The residue that gives this site its character is a tryptophan, set on a strand of the target and offering a broad aromatic face to whatever docks there. The target is a single-stranded DNA-binding protein from Prevotellaceae, a member of a family that binds and protects exposed single-stranded DNA. The binder is a small protein of three helices. Structures and binding outcomes here are all computed, not measured, and any of them may be mistaken.

Target sequence: MLIGNVGQEPEIKYVDQGVAVARIRLATTERGYTLQNGTQVPDHTDWHNVILWRRLAEIVEKYVHKGDKLYIEGRIRYTTYDDKQGQRRYATEIWADNMEMLSPKSENGLSSTATE
Starting binder sequence: SEEEERREREEFMFFLYRLVMEGDEEAARLLRRVVRLAREWDRRGSEEARREIKRLAREFGKKYNVSFFKSFQ

Folding the sequences together gives this model.
Amino acid sequence: MLIGNVGQEPEIKYVDQGVAVARIRLATTERGYTLQNGTQVPDHTDWHNVILWRRLAEIVEKYVHKGDKLYIEGRIRYTTYDDKQGQRRYATEIWADNMEMLSPKSENGLSSTATE
Amino acid sequence: SEEEERREREEFMFFLYRLVMEGDEEAARLLRRVVRLAREWDRRGSEEARREIKRLAREFGKKYNVSFFKSFQ
Repeated sequence: MLIGNVGQEPEIKYVDQGVAVARIRLATTERGYTLQNGTQVPDHTDWHNVILWRRLAEIVEKYVHKGDKLYIEGRIRYTTYDDKQGQRRYATEIWADNMEMLSPKSENGLSSTATE
Repeated sequence: SEEEERREREEFMFFLYRLVMEGDEEAARLLRRVVRLAREWDRRGSEEARREIKRLAREFGKKYNVSFFKSFQ
């Protein structure tokens, strides 16, 4: 389960008519702080690749943009493979089961104050 | 078990999604076919669809040195 900001415009592809897949880069940031001796600990940002399928991908295409704040539920997938250049690749991706937009829009269905 | 095979099917489909996002058109065509076969497997219990998905996963996996369905067959 993640809450984070979209770091770039989502990538959308249609595999077939009505079959869409999307990938978003989601940033989670732990804010920095200052220790008692004056030492500053900097912000720390982790980046997550989130994969969304079909209905969720269509929602992403229509309503999700860089900078939006999202709540993501999903499963982590770890993949190891050799790419076309023979390089061993390691991928960690989140396969989304559910998503909620945390910046209210008319399409979230729970907005009581939406004005279009 | 059949449940474990369905999880392996999802791993294969997920791998294909990843390649589709990287612009691999062959992976996109294959994923389209796998989606149709998965529907036949789930709706009708099609053994042919089940076997074809496994065959495709093994052949495609060799290309990328990745194993799918290894522990079952």

That tryptophan is Trp53. In the starting model, the binder's first helix covers it with Tyr17, while Phe14 reaches target Ile51 and Trp95. Around this aromatic center the target is charged: Arg75 and Arg77 face the binder's Glu10 and Glu11, and Glu93 pairs with the binder's Arg18. At one edge, binder Met21 lies over target Glu11, Lys13, Val21, Ala22 and Arg23. At another, Tyr64 and Asn65, near the end of the third helix, meet target Tyr81, Asp82 and Lys84. The second helix adds Leu31, which rests against target Val15 and Trp53. This is the first working design.

The first candidate carries one swap, Met21 to Phe, on the first helix. It is likely to bind the target about as well as the working design, which therefore stays as it is. Phe21 touches the same target residues as Met21 did: Glu11, Lys13, Val21, Ala22 and Arg23. One nonpolar side chain replaces another, which probably explains why so little changes.

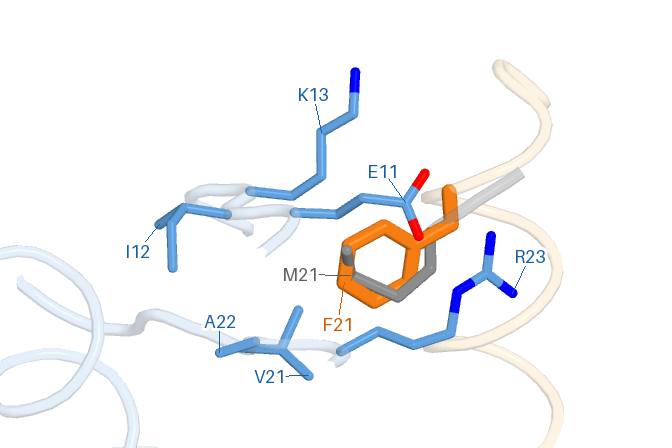
Met21 to Phe, with the old side chain in gray, the new one in orange and target residues Glu11, Ile12, Lys13, Val21, Ala22 and Arg23 in blue. In every panel, a dashed line is a polar contact in that particular model; the description keeps to bonds found in a majority of the models.

The next candidate pairs Met21 to Phe with Gly23 to Ala, in the loop after the first helix. Regarding the target, it is predicted to be as good a binder as the working design, and nothing is carried forward. Phe21 again keeps the contacts of Met21, and residue 23 has no steady target contact as either glycine or alanine. A small methyl group that meets nothing on the target would not be expected to matter much.

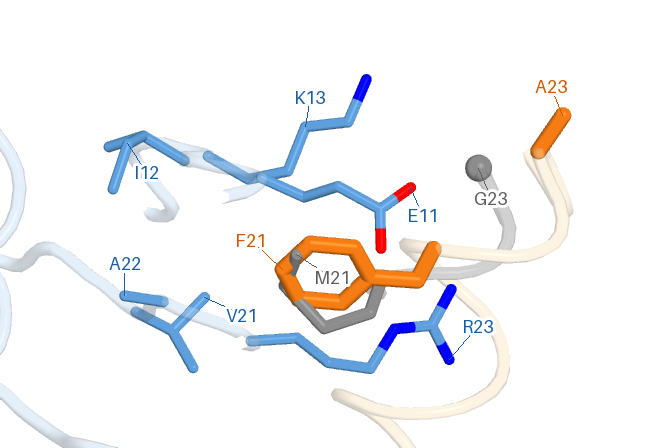
Met21 to Phe with Gly23 to Ala, shown beside target residues Glu11, Ile12, Lys13, Val21, Ala22 and Arg23.

The third candidate returns to the starting sequence and makes a single swap, Tyr17 to Ala, in the middle of the first helix. For this variant, the interface with the target is predicted to bind better, and it becomes the working design. Tyr17 lies against target Val21, Ile51 and Trp53; Ala17 keeps only Val21, and Val66 also loses its contact with target Tyr81. The contacts alone do not account for a gain. Perhaps the smaller side chain relieves crowding near Trp53.

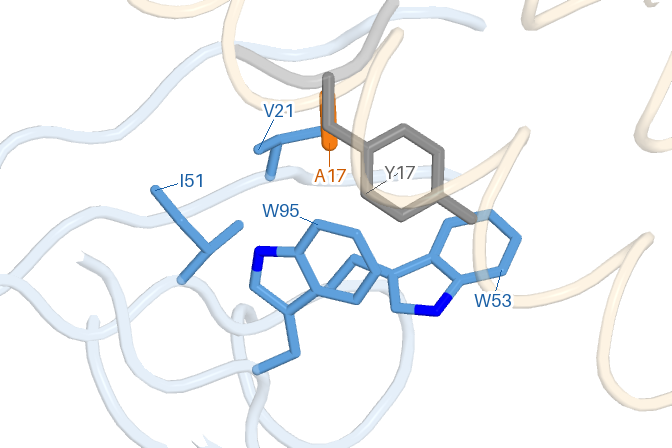
Tyr17 to Ala, with target residues Val21, Ile51, Trp53 and Trp95 drawn.

On that Ala17 background comes Glu10 to Gly, near the start of the first helix. The binding outlook is likely neutral, and the working design is kept. In this model Glu10 only grazes target Trp53, and Gly10 has no steady contact at all. With so little to lose, a flat result seems reasonable.

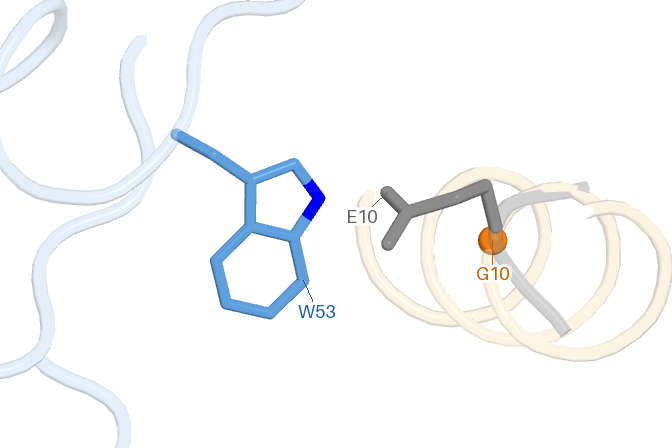
Glu10 to Gly, with target residue Trp53 drawn.

Two swaps come together next: Arg18 to Gln on the first helix and Arg32 to Leu on the second. Together they are predicted to leave binding to the target as it is, so neither is adopted. Arg18 has a salt bridge with target Glu93, a hydrogen bond to Thr79 and contacts with Tyr81 and Ala91; Gln18 keeps only its contact with Glu93. Arg32 gives up a hydrogen bond to the backbone of target Val15, though Leu32 still touches Asp16. A new hydrogen bond from the backbone of Met21 to target Arg23 may offset part of the loss.

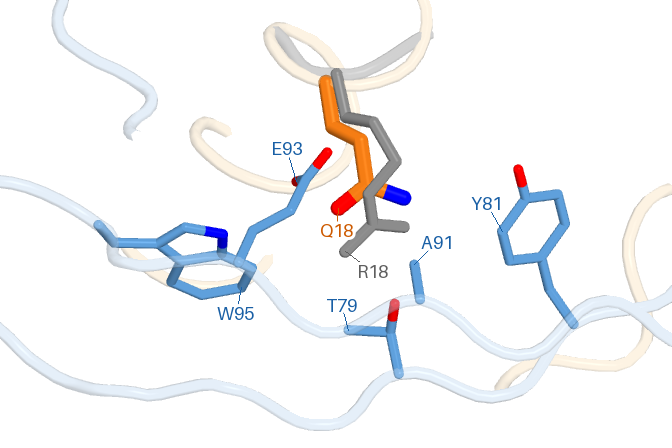
Arg18 to Gln, shown with target residues Thr79, Tyr81, Ala91, Glu93 and Trp95.

A broader candidate makes four swaps: Phe14 to Leu, Ala17 to Ile and Leu19 to Phe on the first helix, and Arg36 to Asn on the second. Against the working design, it is expected to tie on affinity, and the design does not move. Leu14 keeps target Trp95 but loses Ile51 and Trp53, while Ile17 regains Trp53 and Phe19 settles on Tyr81. Asn36, being uncharged, gives up the salt bridge with target Asp16. Gains and losses may roughly cancel, but the swaps cannot be judged separately.

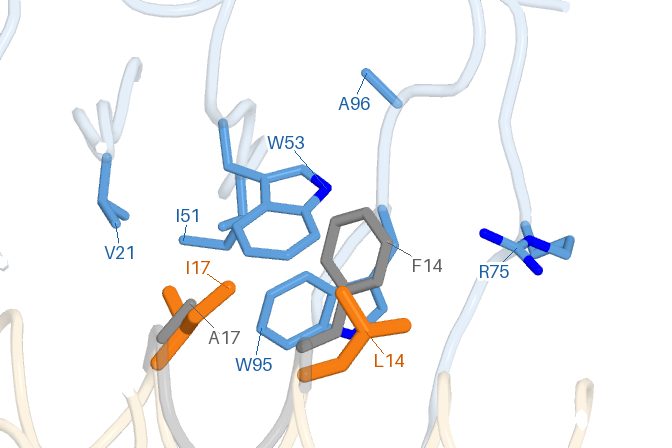
Phe14 to Leu and Ala17 to Ile, with target residues Val21, Ile51, Trp53, Arg75, Trp95 and Ala96 drawn.

The following candidate joins Arg7 to Gln, near the start of the first helix, with Met21 to Phe, now alongside Ala17. It is likely to bind the target far more avidly than the working design, and both swaps are carried forward. Arg7 sits close to target Arg75, like charge near like charge, whereas neutral Gln7 only brushes Arg77. Phe21 covers the patch that Met21 covered and adds target Ile12 and Ala22. Easing the repulsion is a plausible part of the gain, but the pair is not separated here.

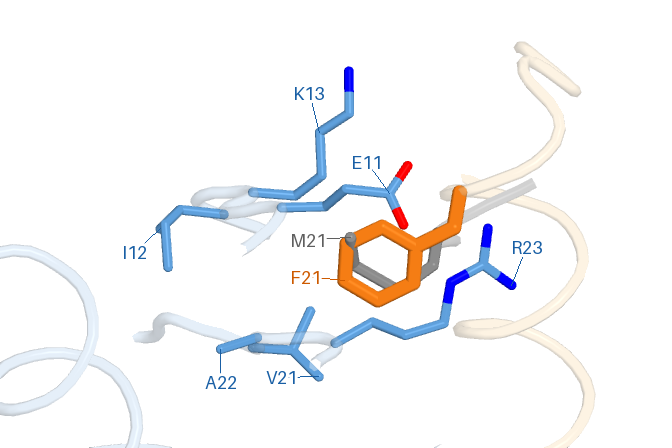
Met21 to Phe on the Ala17 background, beside target residues Glu11, Ile12, Lys13, Val21, Ala22 and Arg23.

Four swaps follow: Glu10 to Asp, Glu11 to Asp and Phe21 to Met on the first helix, and Lys62 to Arg on the third. Regarding the target, this variant is predicted to be a far worse binder than the working design, which stands. Glu10 has a salt bridge with target Arg75 and a contact with Trp95; the shorter Asp10 holds neither. Asp11 does form salt bridges with Arg75 and Arg77, but Met21 loses Ile12 and Ala22. Residue 62 has no steady target contact before or after. The shorter acid at position 10 and the loss of the ring at 21 are both suspects, and neither is isolated.

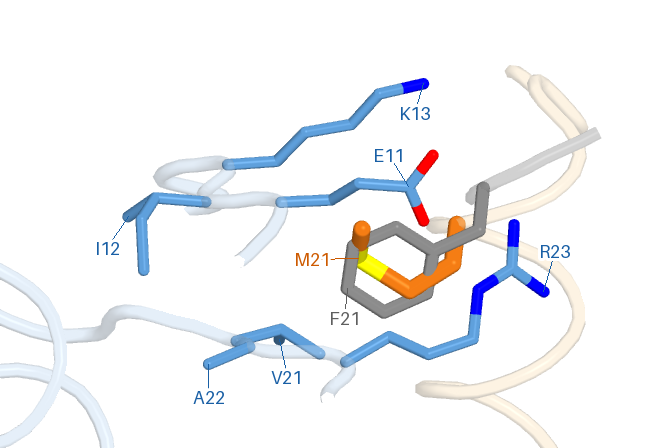
Phe21 to Met, with target residues Glu11, Ile12, Lys13, Val21, Ala22 and Arg23 drawn.

Glu11 to Asp returns, this time with Val66 to Ile in the loop after the third helix. For this variant, the interface is predicted to bind worse, and the working design is unchanged. Asp11 keeps target Trp95 and gains a salt bridge with Arg77, and Ile66 still rests on Tyr81. Meanwhile Glu10 loses its salt bridge with Arg75. That loss may contribute, though a new salt bridge forms beside it, so the contacts give only a partial answer.

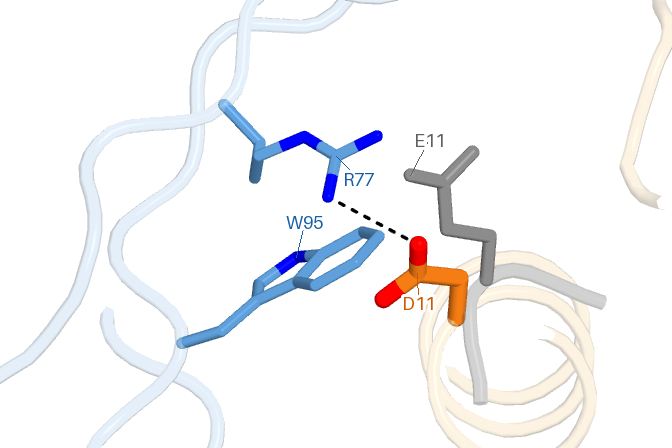
Glu11 to Asp, shown with target residues Arg77 and Trp95.

Two first-helix swaps come next, Phe14 to His and Arg18 to Met. The binding outlook is likely neutral, and neither swap is kept. His14 holds the same three target residues as Phe14 (Ile51, Trp53 and Trp95) and adds a hydrogen bond to Trp53. Met18 keeps Tyr81 but, having no charge, loses the salt bridge with target Glu93. A gain at one position may be balancing a loss at the other.

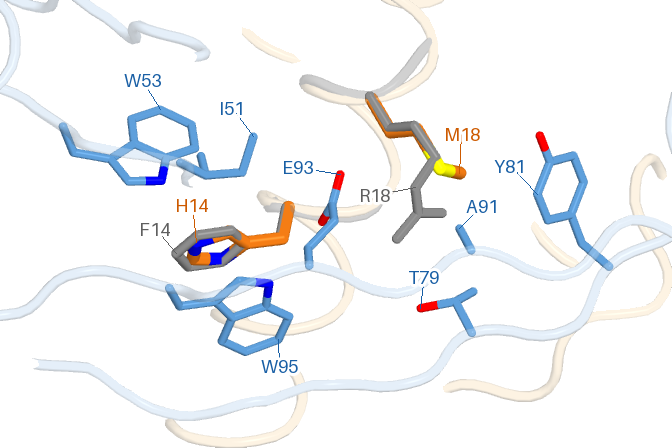
Arg18 to Met and Phe14 to His, beside target residues Ile51, Trp53, Thr79, Tyr81, Ala91, Glu93 and Trp95.

Val66 to Ile is then tried alone in its loop. It is predicted to leave binding to the target as it is, and Val66 remains. Val66 rests on target Tyr81, while Ile66 makes only light contact with Thr79, Thr80 and Tyr81. The two side chains are similarly nonpolar, so a small effect is unsurprising. It also suggests that the weaker result for the earlier pair owes more to Glu11 to Asp, at least in that combination.

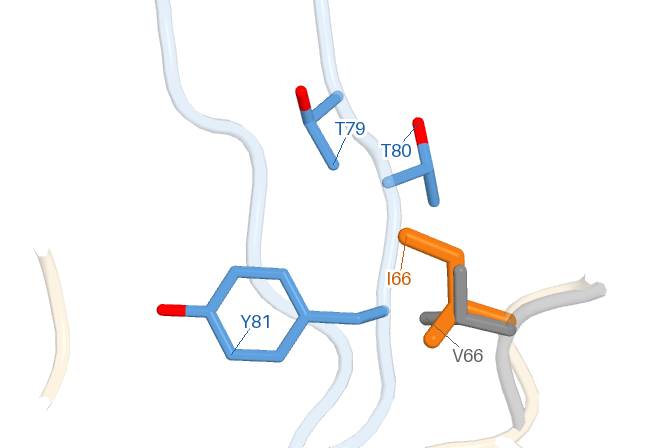
Val66 to Ile, with target residues Thr79, Thr80 and Tyr81 drawn.

The next candidate combines Glu11 to Phe and Phe14 to His on the first helix with Glu40 to Arg on the second and Ala57 to Gly on the third. Against the working design, it is predicted to win on affinity, and all four swaps are carried forward. Glu11 touches target Trp95; Phe11 keeps that contact and adds Thr79. His14 holds Ile51, Trp53 and Trp95 and again gains a hydrogen bond to Trp53. Residues 40 and 57 have no steady target contact in either form. An aromatic ring suits the neighborhood of Trp95, which may help, but no single swap can take the credit.

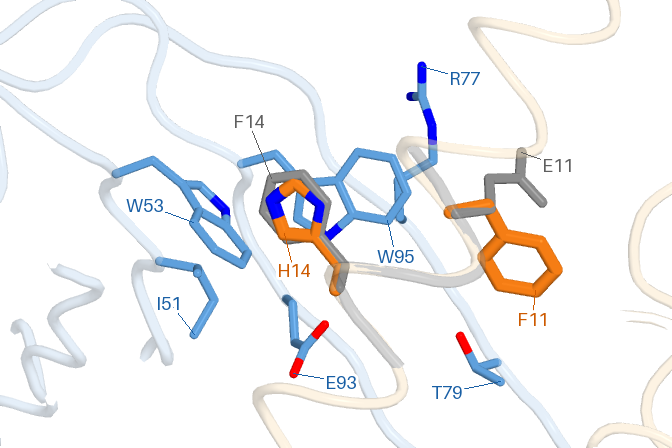
Phe14 to His and Glu11 to Phe, with target residues Ile51, Trp53, Arg77, Thr79, Glu93 and Trp95 drawn.

On this updated design, Lys63 to Arg is tested on the third helix. The variant is likely to bind the target about as well as the working design, so Lys63 stays. Either side chain only grazes target Asp82. Both are positively charged, and the swap changes little that the target would feel.

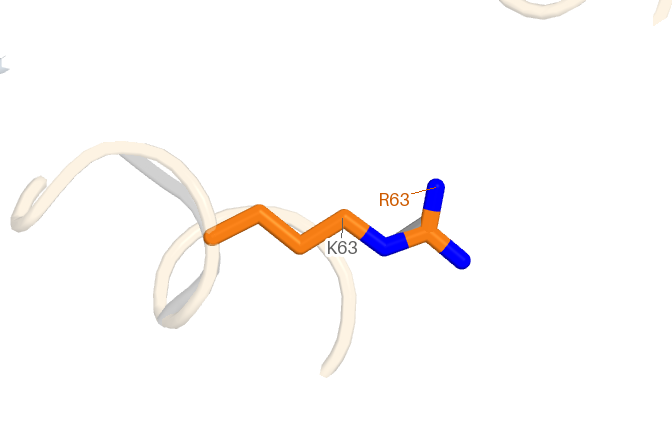
Lys63 to Arg, a position with no target residue close enough to be drawn.

Arg18 to Tyr on the first helix is then paired with Tyr64 to Lys on the third. Regarding the target, this is predicted to be a worse binder than the working design, and it is set aside. Tyr18 gains a hydrogen bond to target Tyr81 but loses the salt bridge with Glu93. Lys64 keeps the backbone pairing with Asp82, yet its side chain no longer covers Tyr81, Asp83 and Lys84. A positive charge in place of a ring near Lys84 looks unfavorable, though the two swaps are not separated.

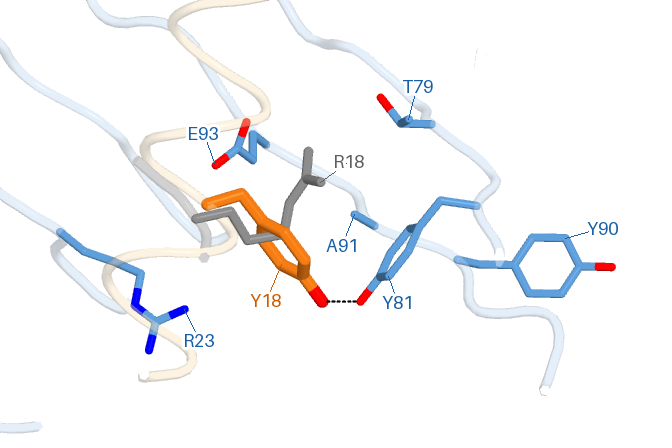
Arg18 to Tyr, shown with target residues Arg23, Thr79, Tyr81, Tyr90, Ala91 and Glu93.

Arg39 to Tyr, on the second helix, comes next by itself. For this variant, the interface is predicted to bind no differently, and Arg39 is retained. Arg39 makes only light contact with target Asp16, Gln17 and Val19, and Tyr39 has no steady contact. The position seems too peripheral to matter much.

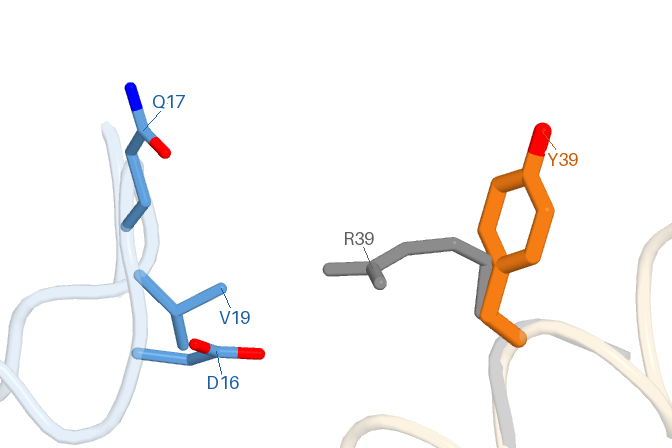
Arg39 to Tyr, with target residues Asp16, Gln17 and Val19 drawn.

Another candidate makes four swaps: Glu10 to Gln on the first helix, Leu31 to Pro on the second, Tyr64 to Phe on the third and Asn65 to Val in the loop that follows. It is likely to bind the target far less avidly than the working design, which stays in place. The model does not settle on a reliable placement for this variant, so its new contacts cannot be read. At stake are Glu10's salt bridge with target Arg75, Leu31's contacts with Val15 and Trp53, and Asn65's hydrogen bond to Asp82. Proline fits poorly inside a helix and may do much of the harm, but that remains a guess among four swaps.

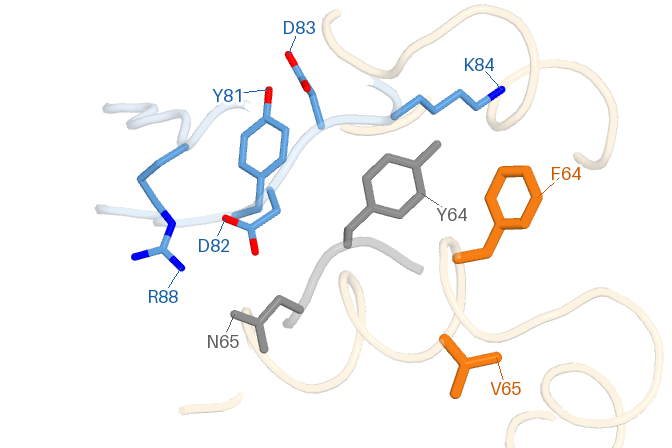
Tyr64 to Phe and Asn65 to Val, with the variant laid onto the earlier design's pose beside target residues Tyr81, Asp82, Asp83, Lys84 and Arg88.

The best design overall is the one carrying Gln7, Phe11, His14, Ala17, Phe21, Arg40 and Gly57, and it is predicted to bind far better than the starting sequence.

Final binder sequence: SEEEERQEREFFMHFLARLVFEGDEEAARLLRRVVRLARRWDRRGSEEARREIKRLGREFGKKYNVSFFKSFQ

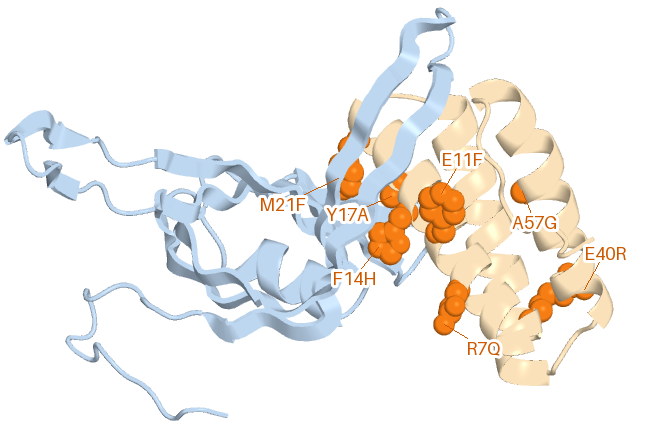
The whole final complex, with the target in pale blue, the binder in pale orange and the side chains that differ from the start as orange spheres.

What the predictions favor is a first helix that lays nonpolar and aromatic side chains across the target's strands. Position 17 gives the cleanest lesson: alanine is favored over tyrosine beside Trp53, and isoleucine, tried only in a group, brings no evident gain. At 21, phenylalanine suits the patch around target Lys13 and Val21, but its benefit appears only alongside Ala17 and Gln7; on the starting sequence it is neutral. At 14, a ring that reaches Ile51, Trp53 and Trp95 is a sound choice, with histidine present in the best design. At 11, phenylalanine belongs to a winning group, while aspartate appears only in losing ones.

Charge needs care. Glutamate at 10 can pair with target Arg75, and it is worth keeping even though glycine is tolerated on an earlier background. A positive residue at 7, close to Arg75, is better avoided, though its removal is never tested alone. Arginine at 18 pairs with Glu93, yet glutamine and methionine both appear in neutral groups, so that salt bridge seems helpful rather than essential.

At the far edge, Tyr64 and Asn65 are best left in place: every change there falls in a losing group, though none is isolated. Leu31 also deserves protection, and proline is a poor risk at that position. Positions 39, 63 and 66 tolerate the single swaps tried, so they offer freedom more than affinity.